Mutating a minibinder against a TatD family hydrolase

The target is a TatD family hydrolase from Bacillota, possibly one domain of the full protein. Its site consists mostly of loops, which present a mix of charged, aromatic and nonpolar side chains.

Target sequence: MPMLIDSHSHLDDEAFAEDRGAVVARAEAADIGAIIDPGCDLASSRLAVDLSRQYPIVHAAVGFHPENCADTTAADLDAVRALAAAPKVVAIGEIGLDYHWDDNPSRAKQQEVFVAQLELAGEIGLPVIIHDRDAHGDALALVRSHFSREAGGVFHCYSGSVETARALLDLGFYLGFDGPITFKNNKKSPAVVAYAPMDRLLIETDAPYMAPVPLRGRRNEPAFVTHVAAKMAAIKALPLEAVAEATTANAKRLFHL

Starting binder, 88 residues: MSEEERFERRFRHLRRMVRRYFSMDIEDDEDSPFAAGSRTEVAREFFRLVRNASRRERRLARRVLEQAYRKTRVEAHRRFLRRLIERA

Modelled complex:
Amino acid sequence: MPMLIDSHSHLDDEAFAEDRGAVVARAEAADIGAIIDPGCDLASSRLAVDLSRQYPIVHAAVGFHPENCADTTAADLDAVRALAAAPKVVAIGEIGLDYHWDDNPSRAKQQEVFVAQLELAGEIGLPVIIHDRDAHGDALALVRSHFSREAGGVFHCYSGSVETARALLDLGFYLGFDGPITFKNNKKSPAVVAYAPMDRLLIETDAPYMAPVPLRGRRNEPAFVTHVAAKMAAIKALPLEAVAEATTANAKRLFHL
Amino acid sequence: MSEEERFERRFRHLRRMVRRYFSMDIEDDEDSPFAAGSRTEVAREFFRLVRNASRRERRLARRVLEQAYRKTRVEAHRRFLRRLIERA
Repeated sequence: MPMLIDSHSHLDDEAFAEDRGAVVARAEAADIGAIIDPGCDLASSRLAVDLSRQYPIVHAAVGFHPENCADTTAADLDAVRALAAAPKVVAIGEIGLDYHWDDNPSRAKQQEVFVAQLELAGEIGLPVIIHDRDAHGDALALVRSHFSREAGGVFHCYSGSVETARALLDLGFYLGFDGPITFKNNKKSPAVVAYAPMDRLLIETDAPYMAPVPLRGRRNEPAFVTHVAAKMAAIKALPLEAVAEATTANAKRLFHL
Repeated sequence: MSEEERFERRFRHLRRMVRRYFSMDIEDDEDSPFAAGSRTEVAREFFRLVRNASRRERRLARRVLEQAYRKTRVEAHRRFLRRLIERA
């Protein structure tokens, strides 16, 4: 079995508190060579860094998710910068915009914190892991102005149109796809997978959420990313081994693994 | 870890779960044996969270479901969320 990389898994989540070691062991047994665990605030980021020290295949990202940025201060961003210096921090993330939920921080605050974190990533030479929900126009505009192509980035769990994907790909972004591409009634994200060049695609679980077919309803985990890879291979009309090699090479290039 | 800290970690998990499952306008596959699985997970985690919760904590947890109910465009999800809110 070719090695796979789970480019986005919340291994720090409470859902894994009682059996995290077993989850990592199953991932290792399934030939998962790396797991990227992105924080979503300072506490989550510190825990992701701690897990990266504890488990050889776990790597961390650090940052403020748009859902959690209402009270984010310059001092909090200095703390993110300090955490990013840890050896196995491979990205600034999860950062971005989420306009779907009414009780999220204001759009202005989300944009302020997003821009600050894009600029931080460019300054320290780390790629960004971006969340974008219902904010595609603003996300695109802000990355055009503030994204460092040299540092790199990925839109994780990409849910936008082919047209927006084209613009993001032209800027040098990778696009991440997870369990939803396996869902019977999802037509939109598989169409983007078909469109995007293979050297710009990443696979992920977004564990503990969104378990792929045939495991829907179970707690998702990094070992299940093989089902995402298999669906991507079907969509691309490529052998599974070719998708495994390409997505692994992409993740290694992006996160300098 | 205090009971308050335990509640907050479980609440965060529930909130993220609900937001992931009910923000996607993808109808459940009625033919799949796992089509109801995500809704079952949501119900299980919600009742686990509120079983020993204070009145204030219970209101916070219920608000998460109410927000999803207002936002979802999938009628089956709306019916499920309404039933769950009413049983709480």

At the start, the binder's first helix lies across target Tyr209 and reaches target Trp101. The following loop passes target Lys184 and Asn185, the second helix sits by target Arg216, and the third flanks target His100 to Asp103. All structures and binding outcomes here are computed, and none is measured. Each round mutates the running best, initially the starting binder, and is judged against it; mutations carry forward only where stated.

Round 1 makes D31R/F34K/K71E, which is predicted to be neutral. Binder position 31 loses its salt bridge to target Lys184, and position 34 leaves target Pro214 and Arg216. Binder Glu71 puts a negative charge beside target Asp102, the former lysine's partner. New contacts, including a salt bridge from binder Asp28 to target Arg216, may offset these losses.

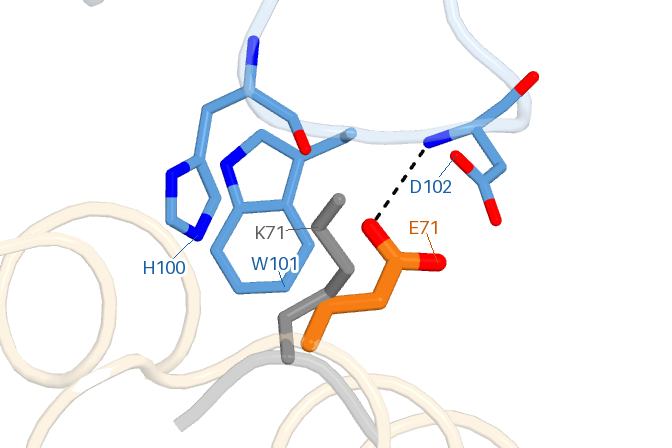
K71E beside target His100, Trp101 and Asp102, with the old side chain gray, the new one orange and target residues blue. Each close-up shows one of several predicted models, with close polar atoms joined by dashes; the text follows the consensus of the predictions, so the two can differ.

Round 2 tries Y21V/F34Y/E41G, and the set is predicted to be deleterious. Binder Tyr34 keeps the ring's packing and adds a backbone hydrogen bond to target Gly217. The smaller residues at 21 and 41 give up glancing contacts around target Tyr209 and Arg218, so lost bulk along the first two helices may be the cost.

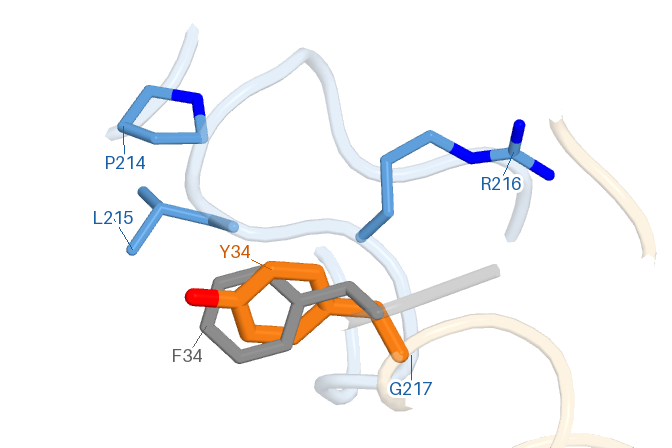
F34Y with target Pro214, Leu215, Arg216 and Gly217.

In round 3, R9F/R20F/D31N is predicted to be deleterious. Binder Phe20 still lies against target Tyr209 and Met210, but cannot reproduce the arginine's bonds to target His10 and Asp206. Positions 9 and 31 lose salt bridges to target Glu14 and Lys184. Lost charge pairing is a likely cause, though no one mutation is isolated.

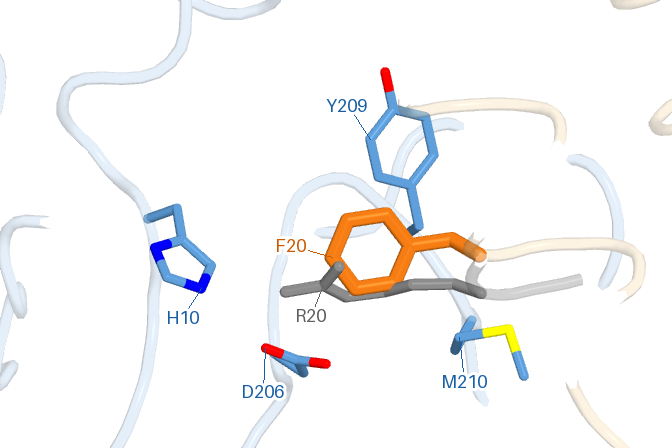
R20F among target His10, Asp206, Tyr209 and Met210.

Round 4 introduces R19K/S23Y/Q67K, predicted to be strongly deleterious. The binder can no longer be placed reliably, so its new contacts are unknown. Previously, binder Arg19 paired with target Glu67 and Asp103, Ser23 rested against target His100 and Trp101, and Gln67 bonded to target Asp103. Tyrosine may crowd this space, and lysine may not replace arginine's spread of hydrogen bond donors.

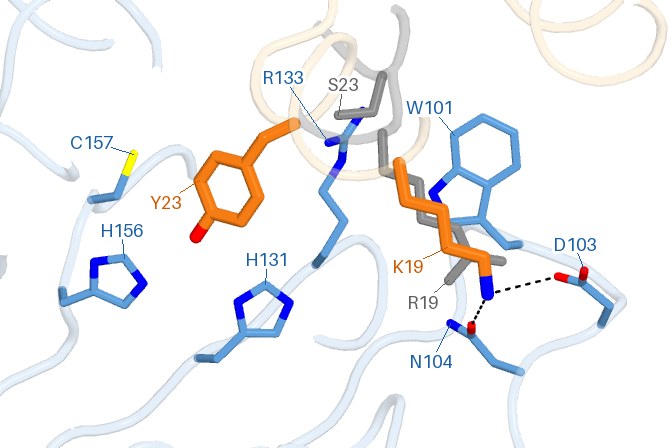
R19K and S23Y near target Trp101, Asp103, Asn104 and Arg133.

For round 5, M24P/A53G/L65F is predicted to be deleterious. In the binder's loop, Met24 covered target Pro180 and Met210, whereas Pro24 meets target His100 and Arg133. Vacating that nonpolar patch and constraining the backbone could both hurt. Positions 53 and 65 make no lasting target contact before or after.

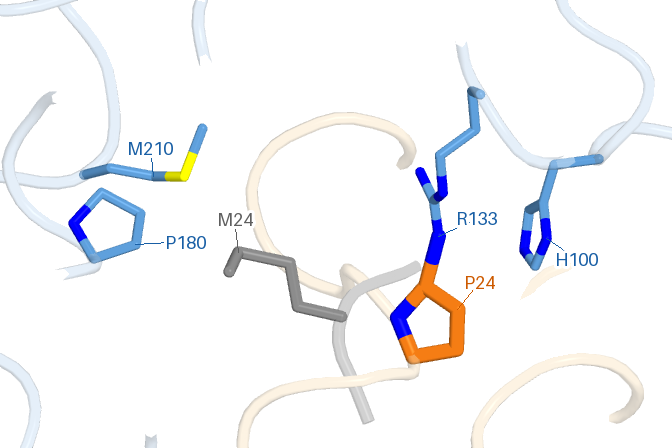
M24P with target His100, Arg133, Pro180 and Met210.

Round 6 makes E27R/D31N/S38I, which is predicted to be deleterious. Binder Arg27 retains the backbone hydrogen bond to target Asn185. Binder Asn31 drops the salt bridge to target Lys184, and Ile38 loses the serine's light contact with target Arg216 and Gly217. Making the binder more positive near these basic residues may be unfavorable, although round 1 tolerates arginine at 31.

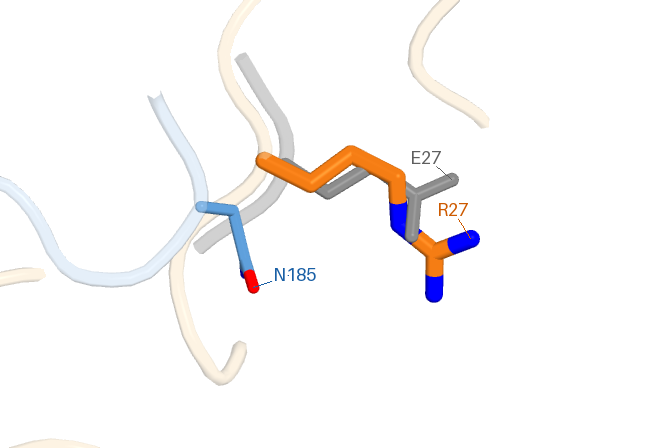
E27R beside target Asn185.

Round 7 tries L14F/E27P/S38D, and the set is predicted to be strongly beneficial. In the second helix, binder Asp38 turns a marginal contact into packing and a salt bridge with target Arg216. Binder Pro27 preserves the backbone bond to target Asn185 and may stiffen the loop, while Phe14 has no stable target partner. The new charge pair is a plausible contributor, but the mutations are not separated. All three enter the running best.

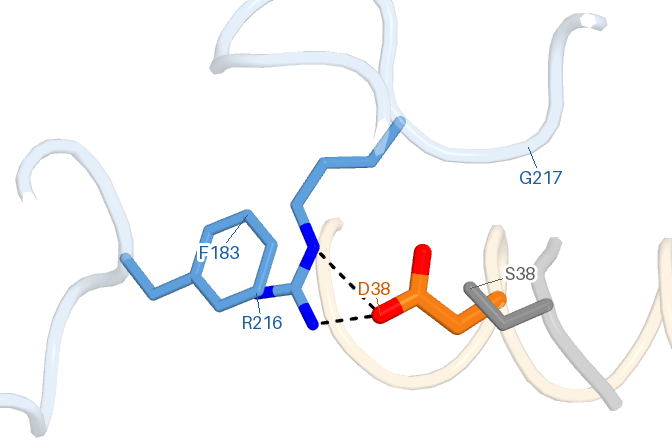
S38D with target Phe183, Arg216 and Gly217.

In round 8, S23A/I26L/K71N is predicted to be neutral. Binder Ala23 adds target Arg133 to its neighbors, and Leu26 sits against target Asn185 and Asn186 as isoleucine did. Binder Asn71 still touches target Trp101 but loses the lysine's bonds to target His100 and Asp102. A gain and a loss may be cancelling.

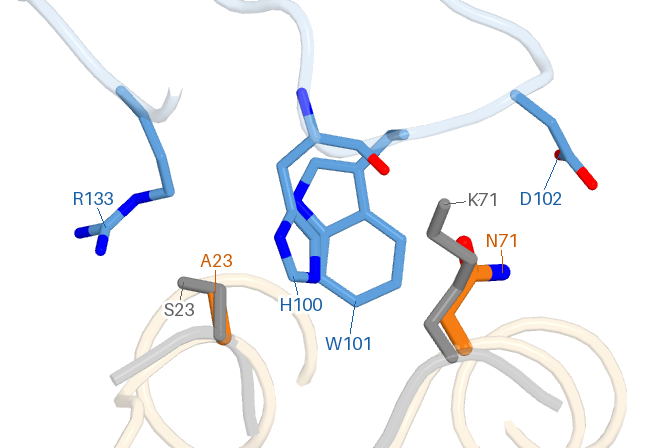
S23A and K71N around target His100, Trp101, Asp102 and Arg133.

Round 9 introduces R19Y/S23N/Q67Y, predicted to be strongly deleterious. Binder Tyr19 keeps contact with target Trp101 but forfeits the salt bridges to target Glu67 and Asp103 and the hydrogen bond to Asn104. Binder Asn23 gains target Arg133, and Tyr67 trades target Asp103 for Trp101 and Asp102. The extra packing apparently cannot replace a positive charge among these acidic loops.

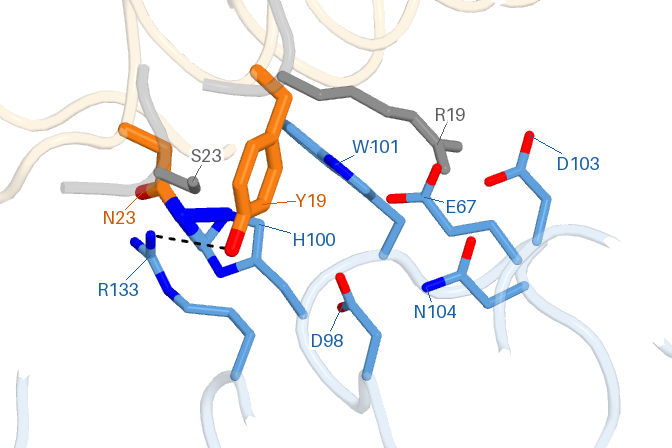
R19Y and S23N among target Glu67, His100, Trp101, Asp103 and Arg133.

For round 10, R20L/F22K/E41G is predicted to be strongly deleterious. Like phenylalanine earlier, binder Leu20 keeps the packing against target Tyr209 and Met210 but loses target His10 and Asp206, suggesting that arginine's charged tip matters. Binder Lys22 newly reaches target Trp101 and Gly41 only grazes target Gly217; either change might also unsettle the binder's fold.

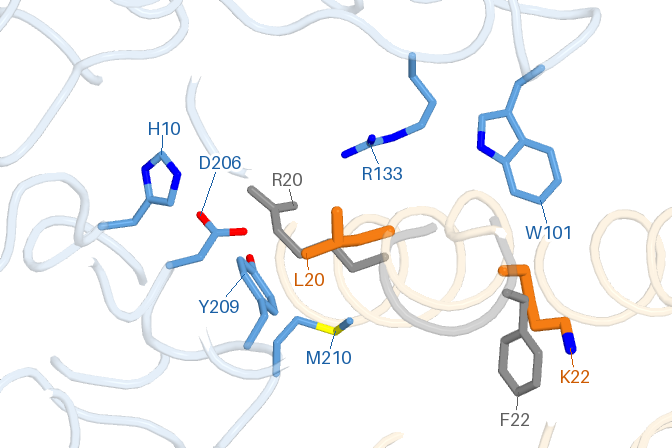
R20L and F22K with target His10, Trp101, Asp206, Tyr209 and Met210.

Round 11 makes R9Y/H13Y/S32A, which is predicted to be deleterious. Both tyrosines in the first helix still pack against the target, but position 9 loses its salt bridge to target Glu14 and position 13 its hydrogen bond to target Asp13. Position 32 stays off the interface. This acidic edge seems to prefer well-placed polar partners to larger rings.

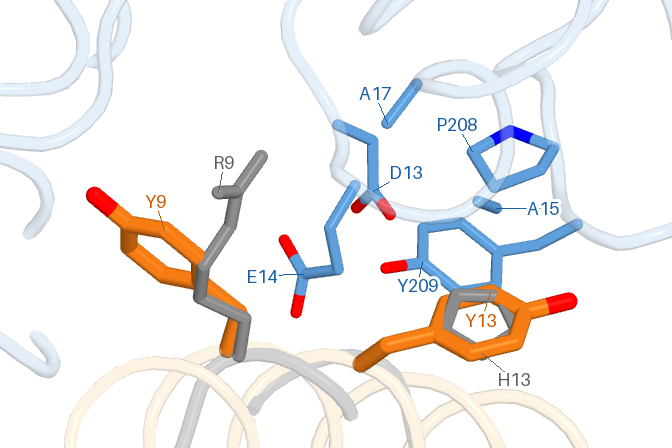
H13Y and R9Y near target Asp13, Glu14, Ala15, Pro208 and Tyr209.

Round 12 tries S23A/E41Q/A76S, and the set is predicted to be beneficial. Binder Ala23 again adds target Arg133 to its contacts with His100 and Trp101. Binder Gln41 rests on target Gly217 as glutamate did, and Ser76 makes no persistent contact. Alanine's small size and preference for helices may help, with the benefit masked in round 8, but its effect is not isolated. The running best takes on all three mutations.

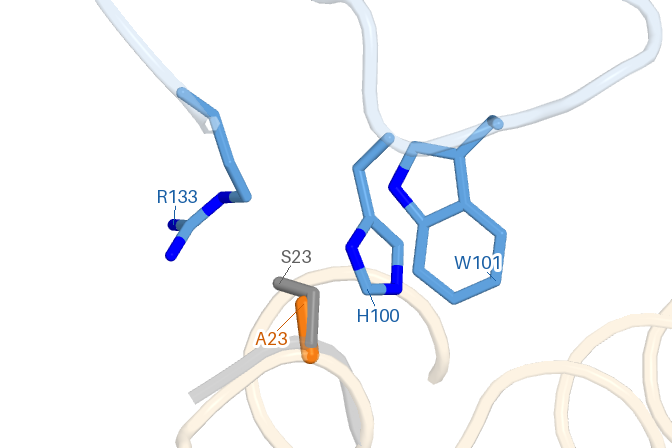
S23A beside target His100, Trp101 and Arg133.

In round 13, H13S/R19E/A35Y is predicted to be deleterious. Binder Glu19 finds a salt bridge with target Arg133, but abandons target Glu67 and Asp103 and approaches the like-charged Asp98. Binder Ser13 keeps the histidine's hydrogen bonds without its packing, and Tyr35 loses a faint contact with target Arg216. Both charge reversal and lost packing may contribute.

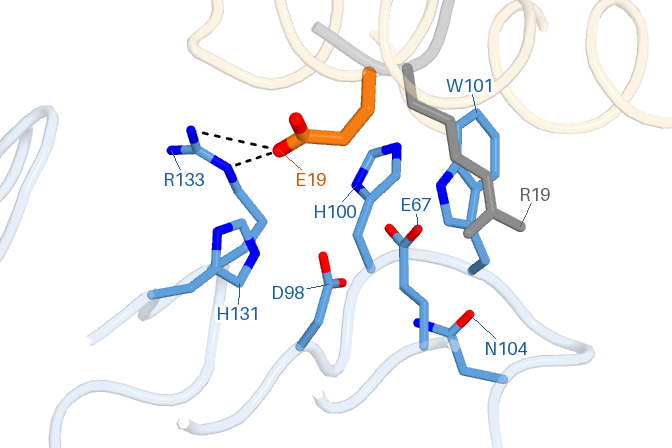
R19E among target Glu67, Asp98, Trp101, Asn104 and Arg133.

Round 14 introduces R12E/H13N/R19M, predicted to be deleterious. Binder Asn13 bonds to target Asp13 and Tyr209 but, like serine, lacks the ring's packing. Binder Met19 touches target Glu67 and Trp101 with no charge to offer, and Glu12 loses a slight contact with target Cys40 and Ser44. The replacements at 13 and 19 each appear to do only part of the original job.

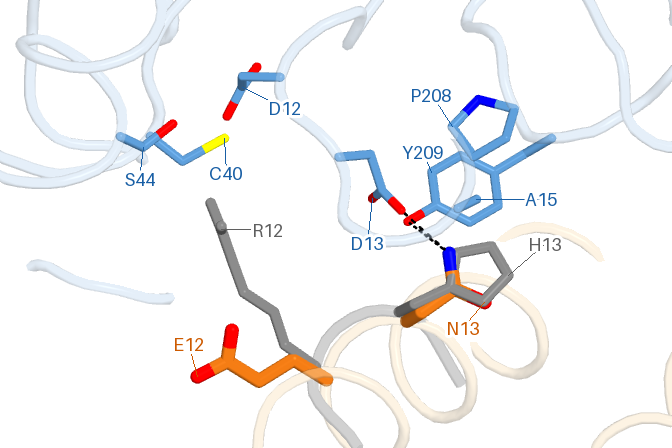
H13N and R12E with target Asp13, Cys40, Ser44, Pro208 and Tyr209.

For round 15, M24W/Q41E/K71S is predicted to be deleterious. Binder Trp24 reaches target Arg133, Cys157 and Ser159 but leaves Phe183. Binder Ser71 loses the lysine's bonds to target His100 and Asp102, while Glu41 stays on target Gly217. Since Lys71 is also replaced in the neutral rounds, the bulky ring or the restored negative charge may matter more.

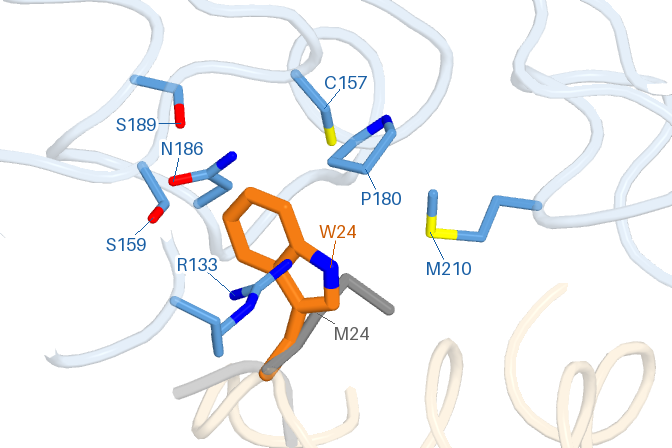
M24W among target Arg133, Cys157, Ser159, Pro180 and Met210.

Round 16 makes D29K/D38Y/Q41V, which is predicted to be strongly deleterious. Removing the binder's aspartates breaks the salt bridges to target Lys184 and Arg216, while Val41 still meets target Gly217. Binder His13 also loses its hold on target Tyr209. The result fits a preference for acidic partners along these basic loops.

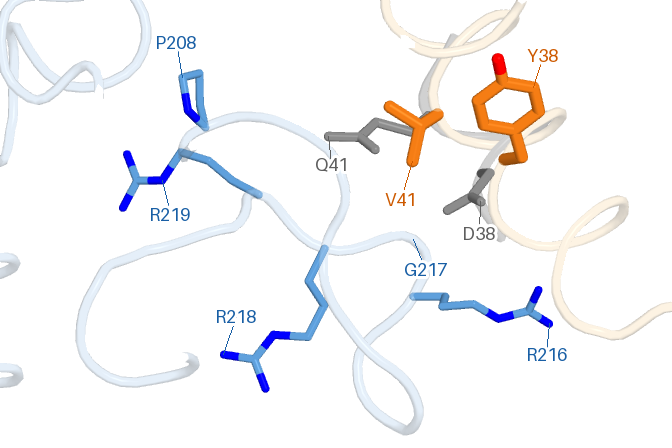
D38Y and Q41V near target Arg216, Gly217, Arg218 and Arg219.

Round 17 tries R9H/R19Q/M24W, and the set is predicted to be deleterious. Binder His9 keeps the packing against target Glu14. Binder Gln19 offers a hydrogen bond to target Glu67 in place of arginine's salt bridges, and Trp24 again loses target Phe183. Binder Arg15 picks up target Glu67, Asp103 and Asn104, but apparently does not make up the difference.

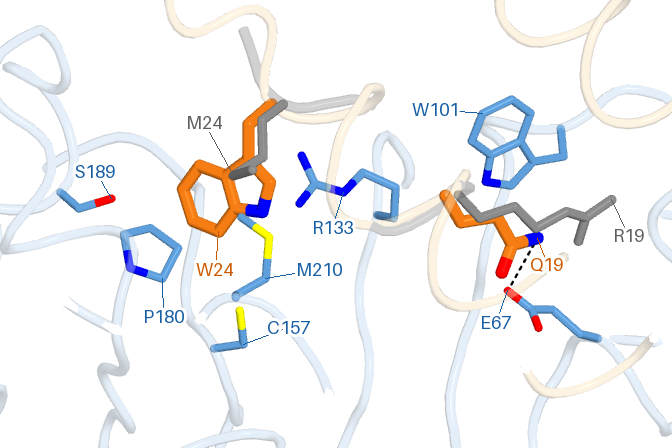
M24W and R19Q with target Glu67, Trp101, Cys157, Pro180 and Met210.

The best design overall comes from round 12 and carries L14F/S23A/E27P/S38D/E41Q/A76S. It is predicted to bind far better than the start, with a confidently modelled interface.

Final sequence: MSEEERFERRFRHFRRMVRRYFAMDIPDDEDSPFAAGDRTQVAREFFRLVRNASRRERRLARRVLEQAYRKTRVESHRRFLRRLIERA

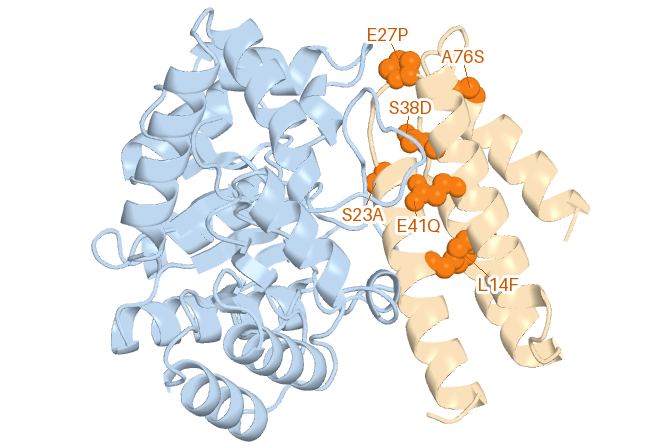
The whole final complex, with the target pale blue, the binder pale orange and side chains that differ from the start as orange spheres.

The predictions favor a first helix whose side chains combine polar bonds with packing. Binder Arg19 pairs with target Glu67 and Asp103 while lying on Trp101. Binder Arg20 bonds to target His10 and Asp206 while crossing Tyr209 and Met210, and binder His13 both bonds to and packs against target Asp13 and Tyr209. Every set that replaces one of these is predicted to be deleterious, though each includes other mutations.

Along the target's basic loops, the favored partners are acidic: binder Asp29 for target Lys184 and binder Asp38 for target Arg216. The predictions also favor a small residue such as alanine at binder position 23, and a flexible, nonpolar methionine at 24 against target Pro180, Phe183 and Met210. Proline fits at binder position 27, where the hydrogen bond comes from the backbone, while binder Lys71 appears replaceable despite its contacts. The changes to avoid, on these predictions, are removing the charge at binder positions 19 or 20, removing the acids at 29 and 38, replacing His13 with a residue that keeps only its bonds or only its packing, and placing large rings at 23 or 24.